# Shaping a nanobody against a DUF2513 domain-containing protein

A tyrosine on one strand of a DUF2513 domain-containing protein offers a binder both an aromatic surface and a hydrogen-bonding partner. Around it lie hydrophobic strand residues, polar loops and a lysine on a helix. Our binder is a 122-residue nanobody, numbered sequentially rather than by an antibody scheme. All structures and outcomes here are model predictions, not experimental results.

Target sequence: MKFNPEIARDILLDIEELHQHPESFVFSTSEKFNRAKKYDIDSISYHCDKLAEAGYIKWEPQYASDVLYIGFIGGITYDGHQFLETVRSEKIWRETKARTKKLGVVTINILSQIASNIISEMINGPK

Starting nanobody: QVQLQESGGGSVQPGGSLTLSCAASGYTFRIVASGWFRQAPGKENEGVAAILADDGSTTYADSVKGRFTISRDNAKDTVYLRMNSLKPEDTAIYYCASFVRRSSSRGPLPYWGQGTQVTVSS

Backbone model:
């Protein structure tokens, strides 16, 4: 499955709104999400896996026959909140996507680096 | 702590029906999700059905959709699996599971029943 940065950002924004500390956000279908309900459950599960691998969310999937059975999201991590703040602005997000599209390869690490560079340019000017 | 007690397993002919029950006791107000898993000989655990505590939404494995129904009776702290149109491939040990809330730093803790045998044979 191809990584889609829109899905990853939509999931983070939804978790921020829906997760009620200290409880896990629990889902079994896409209908529990707001922005991400438009994606199929396999896409949501895949992007949760990638966000967890990046250290951005606490994620405990329960699989059944290679299909997500129950998903538990324990919240956004410290690093996940930092990333979300860099990409929350529509202006920064649009520019981040434009630069990553030119590269032809999109990963969370590349997104994070590019978003941080854009913010640095806004503060300090172009390098 | 949560304790789970299963009942209702047995042997049936193909096309038959069974209803499994899973009674929970202890700190049941902390259960966030419940479900049924099954393990056939020589196979890995397979999730069969789930029900969420907050909104009652349900999910089923594709192999059982339209034949199995999960439900919960909150007054009895009991989860049911109604199994209709049973097939030989449904033969397995069925386990109920409850996922119990912990601190936000860790996911819910699973508790398992002892399992109940369901056998579907011609």

At the start, the binder's framework meets the target's Tyr69 through the Phe37 ring and backbone hydrogen bonds from Trp36 and Ala49. The three variable loops, CDR1 to CDR3, cover the surrounding surface. Each variant is made from, and compared with, the best design so far, called the working design.

## 1. Thr59 to Ile, Pro108 to Asn

Swapped into the working design, Thr59 to Ile and Pro108 to Asn sharply impair predicted binding. In CDR2, Thr59 hydrogen-bonds to the target's Ser28, while Pro108 in CDR3 rests against the target's Ser24 and Phe72. The variant cannot be placed reliably on the target. Losing a hydroxyl or a rigid, nonpolar ring could each be responsible.

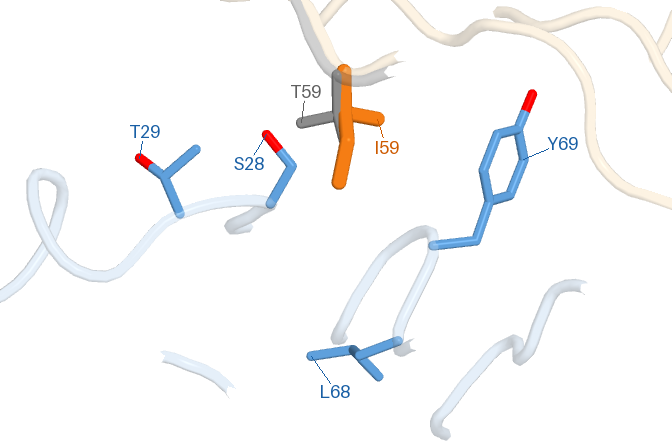
Thr59 to Ile near the target's Ser28 and Tyr69, with the old side chain gray, the new one orange and target residues blue. Throughout, dashed lines are the polar contacts of just the one model drawn; a bond that most other predictions lack is treated as absent in the text.

## 2. Ser104 to Arg

If Ser104 to Arg is applied, predicted binding stays about flat. This CDR3 serine lies against the target's Pro22, which the arginine only grazes. That contact seems to contribute little, and we keep serine.

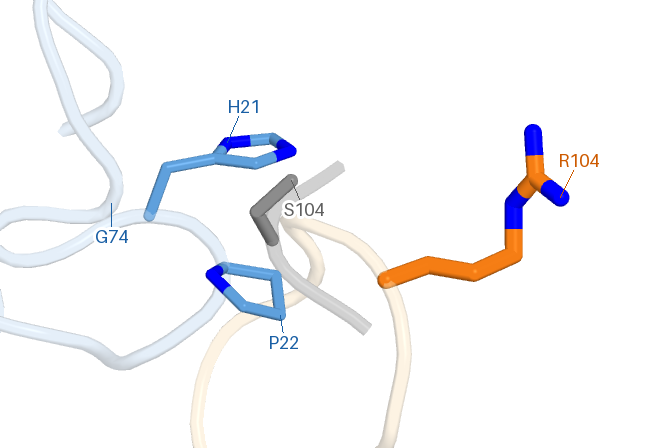
Ser104 to Arg beside the target's His21 and Pro22.

## 3. Leu52 to Trp

Per the model, Leu52 to Trp probably impairs recognition severely. The CDR2 leucine nestles against the target's strand residues Val26 and Phe27. With tryptophan, no dependable binding arrangement emerges. Both side chains are hydrophobic, so the difficulty may be the indole's size and shape.

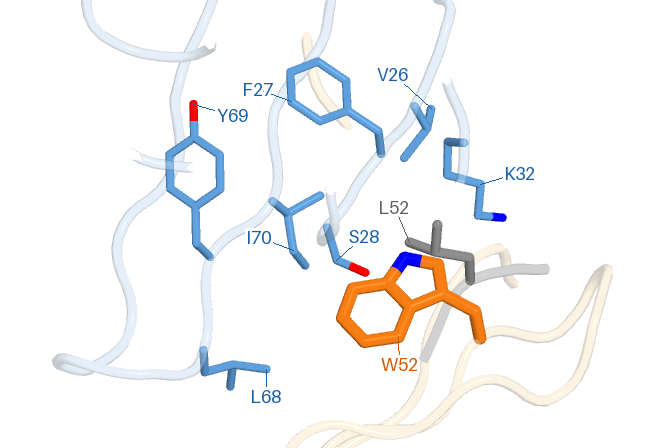
Leu52 to Trp near the target's Val26, Phe27 and Lys32.

## 4. Leu52 to Val, Asp55 to Arg

With Leu52 to Val and Asp55 to Arg on the binder, predicted binding is far below that of the working design. The modelled complex becomes uncertain. Valine may be too short to reach the target's Val26 and Phe27. Meanwhile, Asp55 in CDR2 lies against the target's Lys32, where arginine would bring like charges together. Either edit could account for the loss.

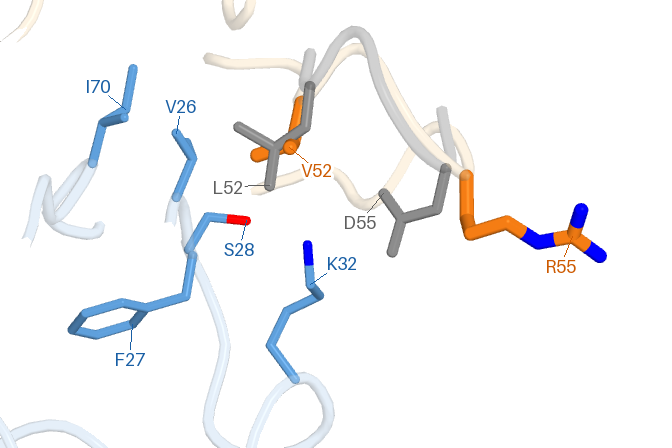
Leu52 to Val and Asp55 to Arg near the target's Val26, Phe27 and Lys32.

## 5. Leu52 to Tyr, Ser104 to Pro

Leu52 to Tyr with Ser104 to Pro is predicted to be strongly unfavorable for binding. No convincing complex forms in the model. Tyrosine, like tryptophan, may fit poorly against the target's Val26 and Phe27, although proline could also distort CDR3 near the target's Pro22.

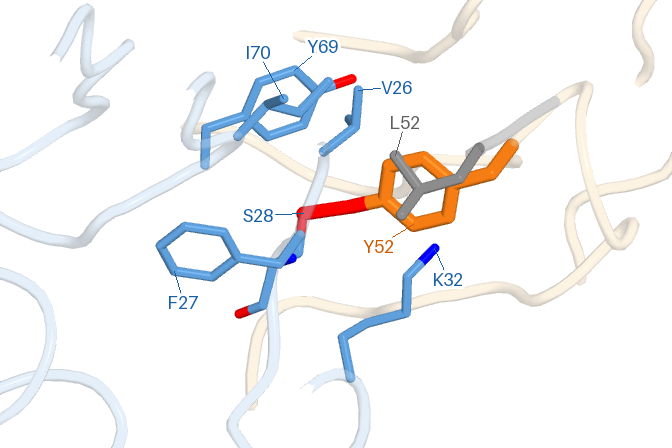
Leu52 to Tyr beside the target's Val26, Phe27 and Ile70.

## 6. Ala33 to Leu, Gly107 to Lys

With Ala33 to Leu and Gly107 to Lys, predicted affinity falls steeply. Ala33 in CDR1 touches the target's Ile70, and Gly107 in CDR3 skims the target's Ser24 and Glu60. The variant's position is unresolved. Both edits add bulk where the binder had almost none, so crowding at either site is plausible.

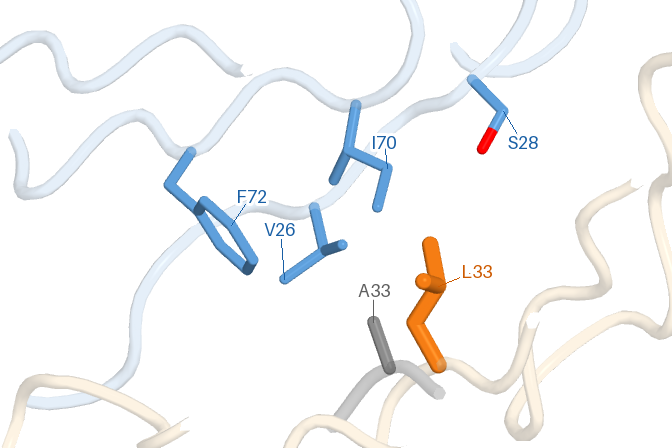
Ala33 to Leu near the target's Val26, Ile70 and Phe72.

## 7. Leu52 to Arg

Introduced into the working design, Leu52 to Arg greatly weakens predicted binding. The model again finds no trustworthy placement. A long, positive side chain is probably a poor substitute for leucine against the target's nonpolar Val26 and Phe27, particularly with the target's Lys32 nearby.

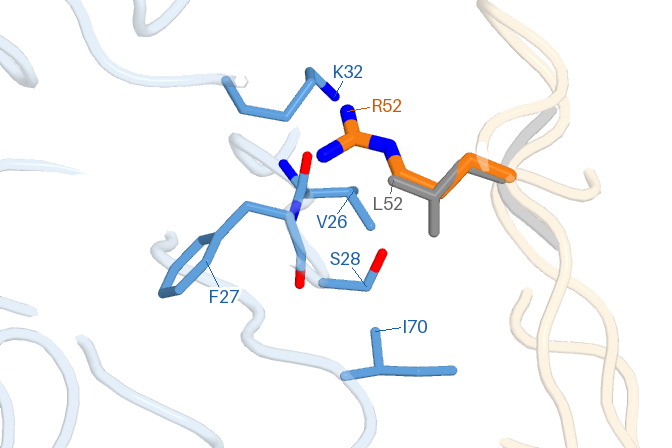
Leu52 to Arg, laid onto the earlier design's pose, near the target's Val26, Phe27 and Lys32.

## 8. Val32 to Lys, Arg102 to Tyr

If Val32 to Lys and Arg102 to Tyr are applied, predicted binding goes down. In CDR1, position 32 trades hydrophobic contact with the target's Val26 for a salt bridge to the target's Glu23. Position 102 in CDR3 makes no lasting contact as either residue.

Elsewhere, the binder's Asp55 gains a salt bridge to the target's Lys32, and framework Asn45 gains a backbone hydrogen bond to the target's Ser65. However, Thr59 now touches the target's Ser28 without a hydrogen bond, and Pro108 leaves the target's Ser24. New salt bridges do not guarantee a better interface.

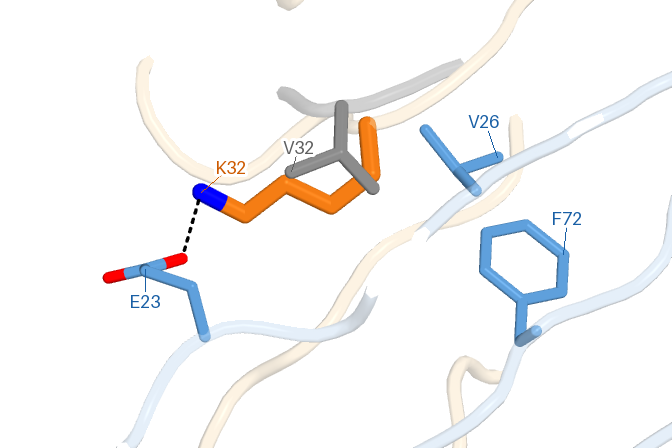
The binder's Val32 to Lys near the target's Glu23 and Val26.

## 9. Thr59 to Ile, Ser103 to Phe

Per the model, Thr59 to Ile with Ser103 to Phe probably impairs recognition. Isoleucine still meets the target's Ser28 but lacks a hydroxyl to bond with it. In CDR3, position 103 loses its faint contact with the target's Pro22. Both variants containing Ile59 fare poorly, though neither isolates it.

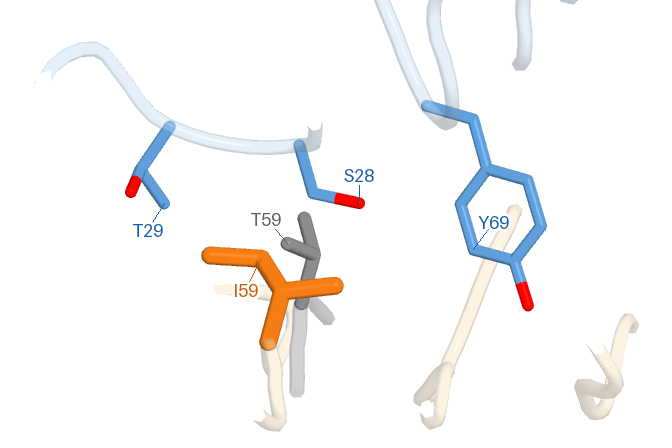
Thr59 to Ile beside the target's Ser28 and Thr29.

## 10. Ala50 to Gly

With Ala50 to Gly on the binder, predicted binding is down relative to the working design. This CDR2 alanine sits against the target's Tyr69 and Ile70, and with glycine the binder's placement becomes doubtful. Removing the methyl group may leave a gap or loosen the backbone.

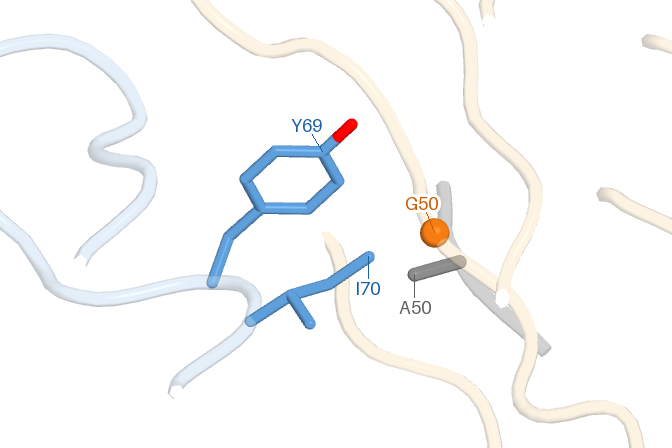
Ala50 to Gly beside the target's Tyr69 and Ile70.

## 11. Thr59 to Ser

Thr59 to Ser is predicted to be favorable for binding. Serine keeps the hydrogen bond to the target's Ser28 and also fits against that residue. The binder's Asn45 gains backbone hydrogen bonds with the target's Ser65, and Phe99 in CDR3 now reaches the target's Tyr69. Shedding a methyl group may let the surfaces settle together. This variant becomes the working design.

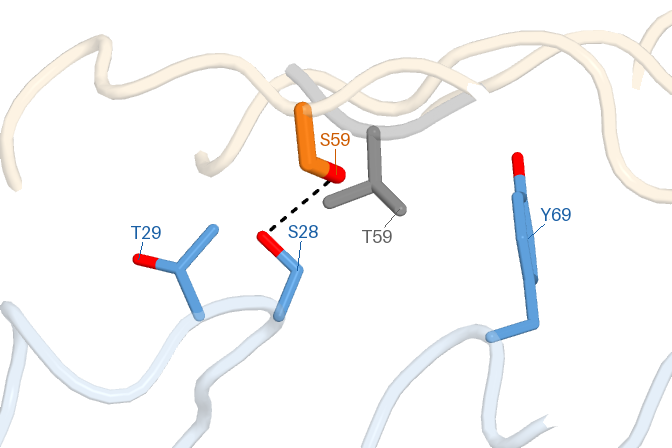
Thr59 to Ser near the target's Ser28, Thr29 and Tyr69.

## 12. Asp54 to Glu

With Asp54 to Glu, affinity is expected to decrease. The CDR2 aspartate forms a salt bridge with the target's Lys32, whereas glutamate only brushes it. Neighboring Asp55 shifts from simple contact to a salt bridge with that lysine, apparently without compensating. The charge is unchanged, which suggests that side-chain length matters here.

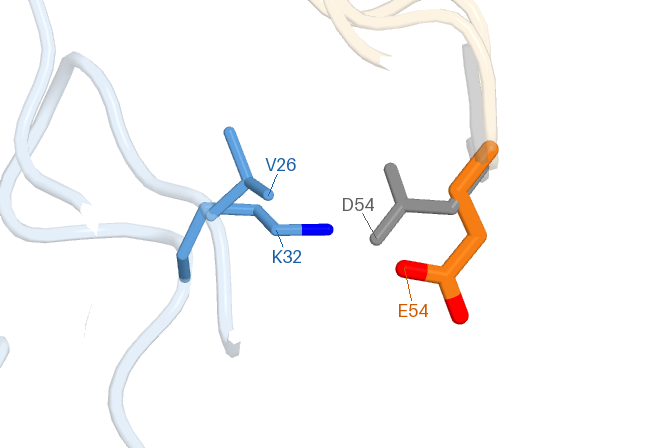
Asp54 to Glu near the target's Val26 and Lys32.

## 13. Arg106 to Asn

Swapped into the working design, Arg106 to Asn leaves predicted binding essentially unaltered. This CDR3 arginine has only glancing contact with the target's Glu60, and asparagine has no persistent partner. Despite their opposite charges, the original pair seems to add little. We keep arginine.

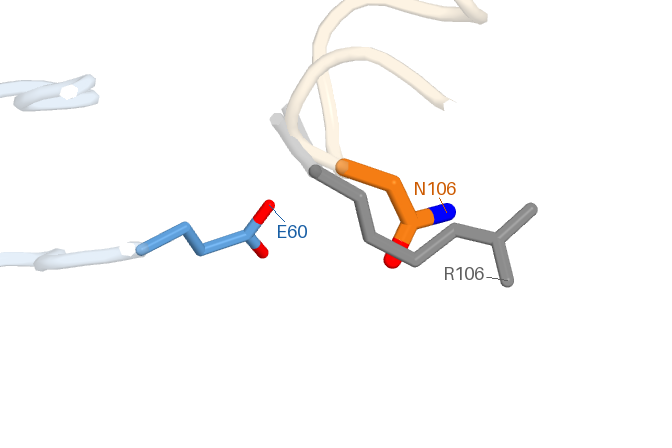
Arg106 to Asn near the target's Glu60.

## 14. Ala50 to Ile, Phe99 to Tyr

If Ala50 to Ile and Phe99 to Tyr are applied, predicted binding goes up. Isoleucine presents a larger hydrophobic surface to the same target residues, Tyr69 and Ile70. Tyrosine preserves the ring's contacts with the target's Gln62, Tyr69, Ile70 and Phe72 and adds a hydrogen bond to Gln62. Either edit, or both, may supply the gain.

There are costs: the binder's Ser59 loses its hydrogen bond to the target's Ser28, Asp55 leaves the target's Lys32, and Asn45 loses its backbone-to-backbone bond with the target's Ser65. Both edits enter the working design.

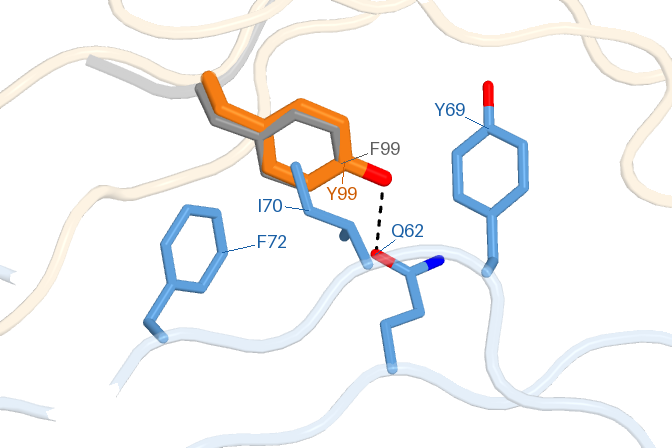
Phe99 to Tyr among the target's Gln62, Tyr69, Ile70 and Phe72.

## 15. Leu52 to Trp

Per the model, Leu52 to Trp probably impairs recognition severely in this background too. Leucine now contacts the target's Lys32 as well as Val26 and Phe27, and tryptophan again leaves the complex ill-defined. The intervening edits do not appear to have made room for it.

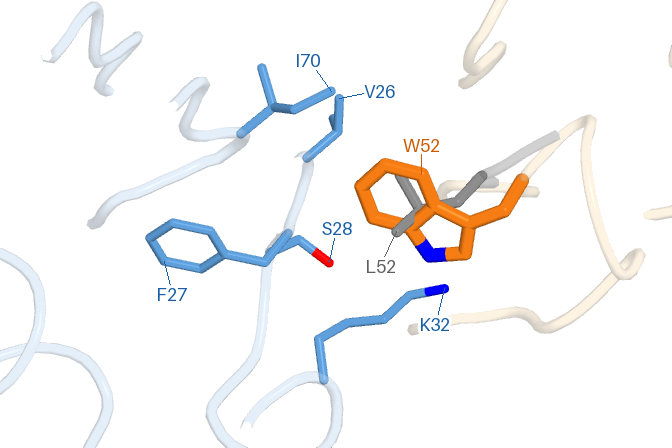
Leu52 to Trp near the target's Val26, Phe27, Lys32 and Ile70.

## The resulting design

Variant 14 is the best overall, carrying Ala50 to Ile, Thr59 to Ser and Phe99 to Tyr. Its predicted binding is far better than that of the starting nanobody, and its interface is modelled with confidence.

Final nanobody: QVQLQESGGGSVQPGGSLTLSCAASGYTFRIVASGWFRQAPGKENEGVAIILADDGSTSYADSVKGRFTISRDNAKDTVYLRMNSLKPEDTAIYYCASYVRRSSSRGPLPYWGQGTQVTVSS

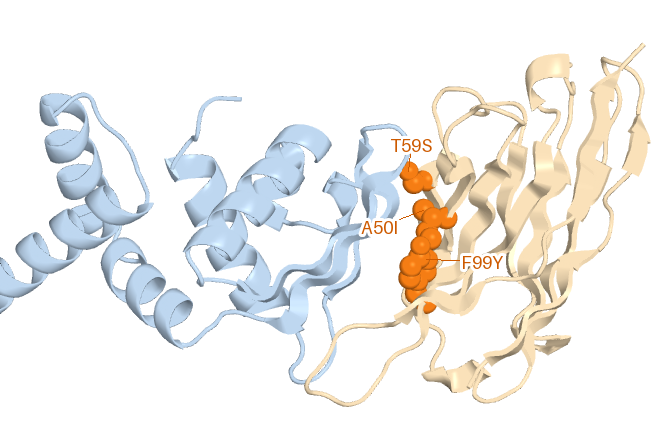
The final complex, with the target pale blue, the binder pale orange and side chains that differ from the start as orange spheres.

## What this target wants

The predictions favor close hydrophobic coverage of the target's Tyr69, Ile70 and Phe72. The binder provides it through Phe37, Ile50, Tyr99 and Pro108, with Tyr99 also hydrogen-bonding to the target's Gln62. Backbone hydrogen bonds link the binder's Trp36 and Ala49 to the target's Tyr69, and Gly107 to the target's Glu60.

Around the target's Val26 and Phe27, the model favors the aliphatic side chains of the binder's Val32 and Leu52. The target's Lys32 is best matched by the short acid Asp54. At binder position 59, a small serine is preferred, although its hydrogen bond does not persist. Positions 104 and 106 tolerate some change without evident benefit.

The predictions argue against tryptophan or arginine at binder position 52, glycine at 50 and glutamate at 54. Valine or tyrosine at 52, isoleucine at 59, arginine at 55, added bulk at 33 or 107, and replacements of Val32 or Pro108 also warrant caution, though these appear only in paired edits.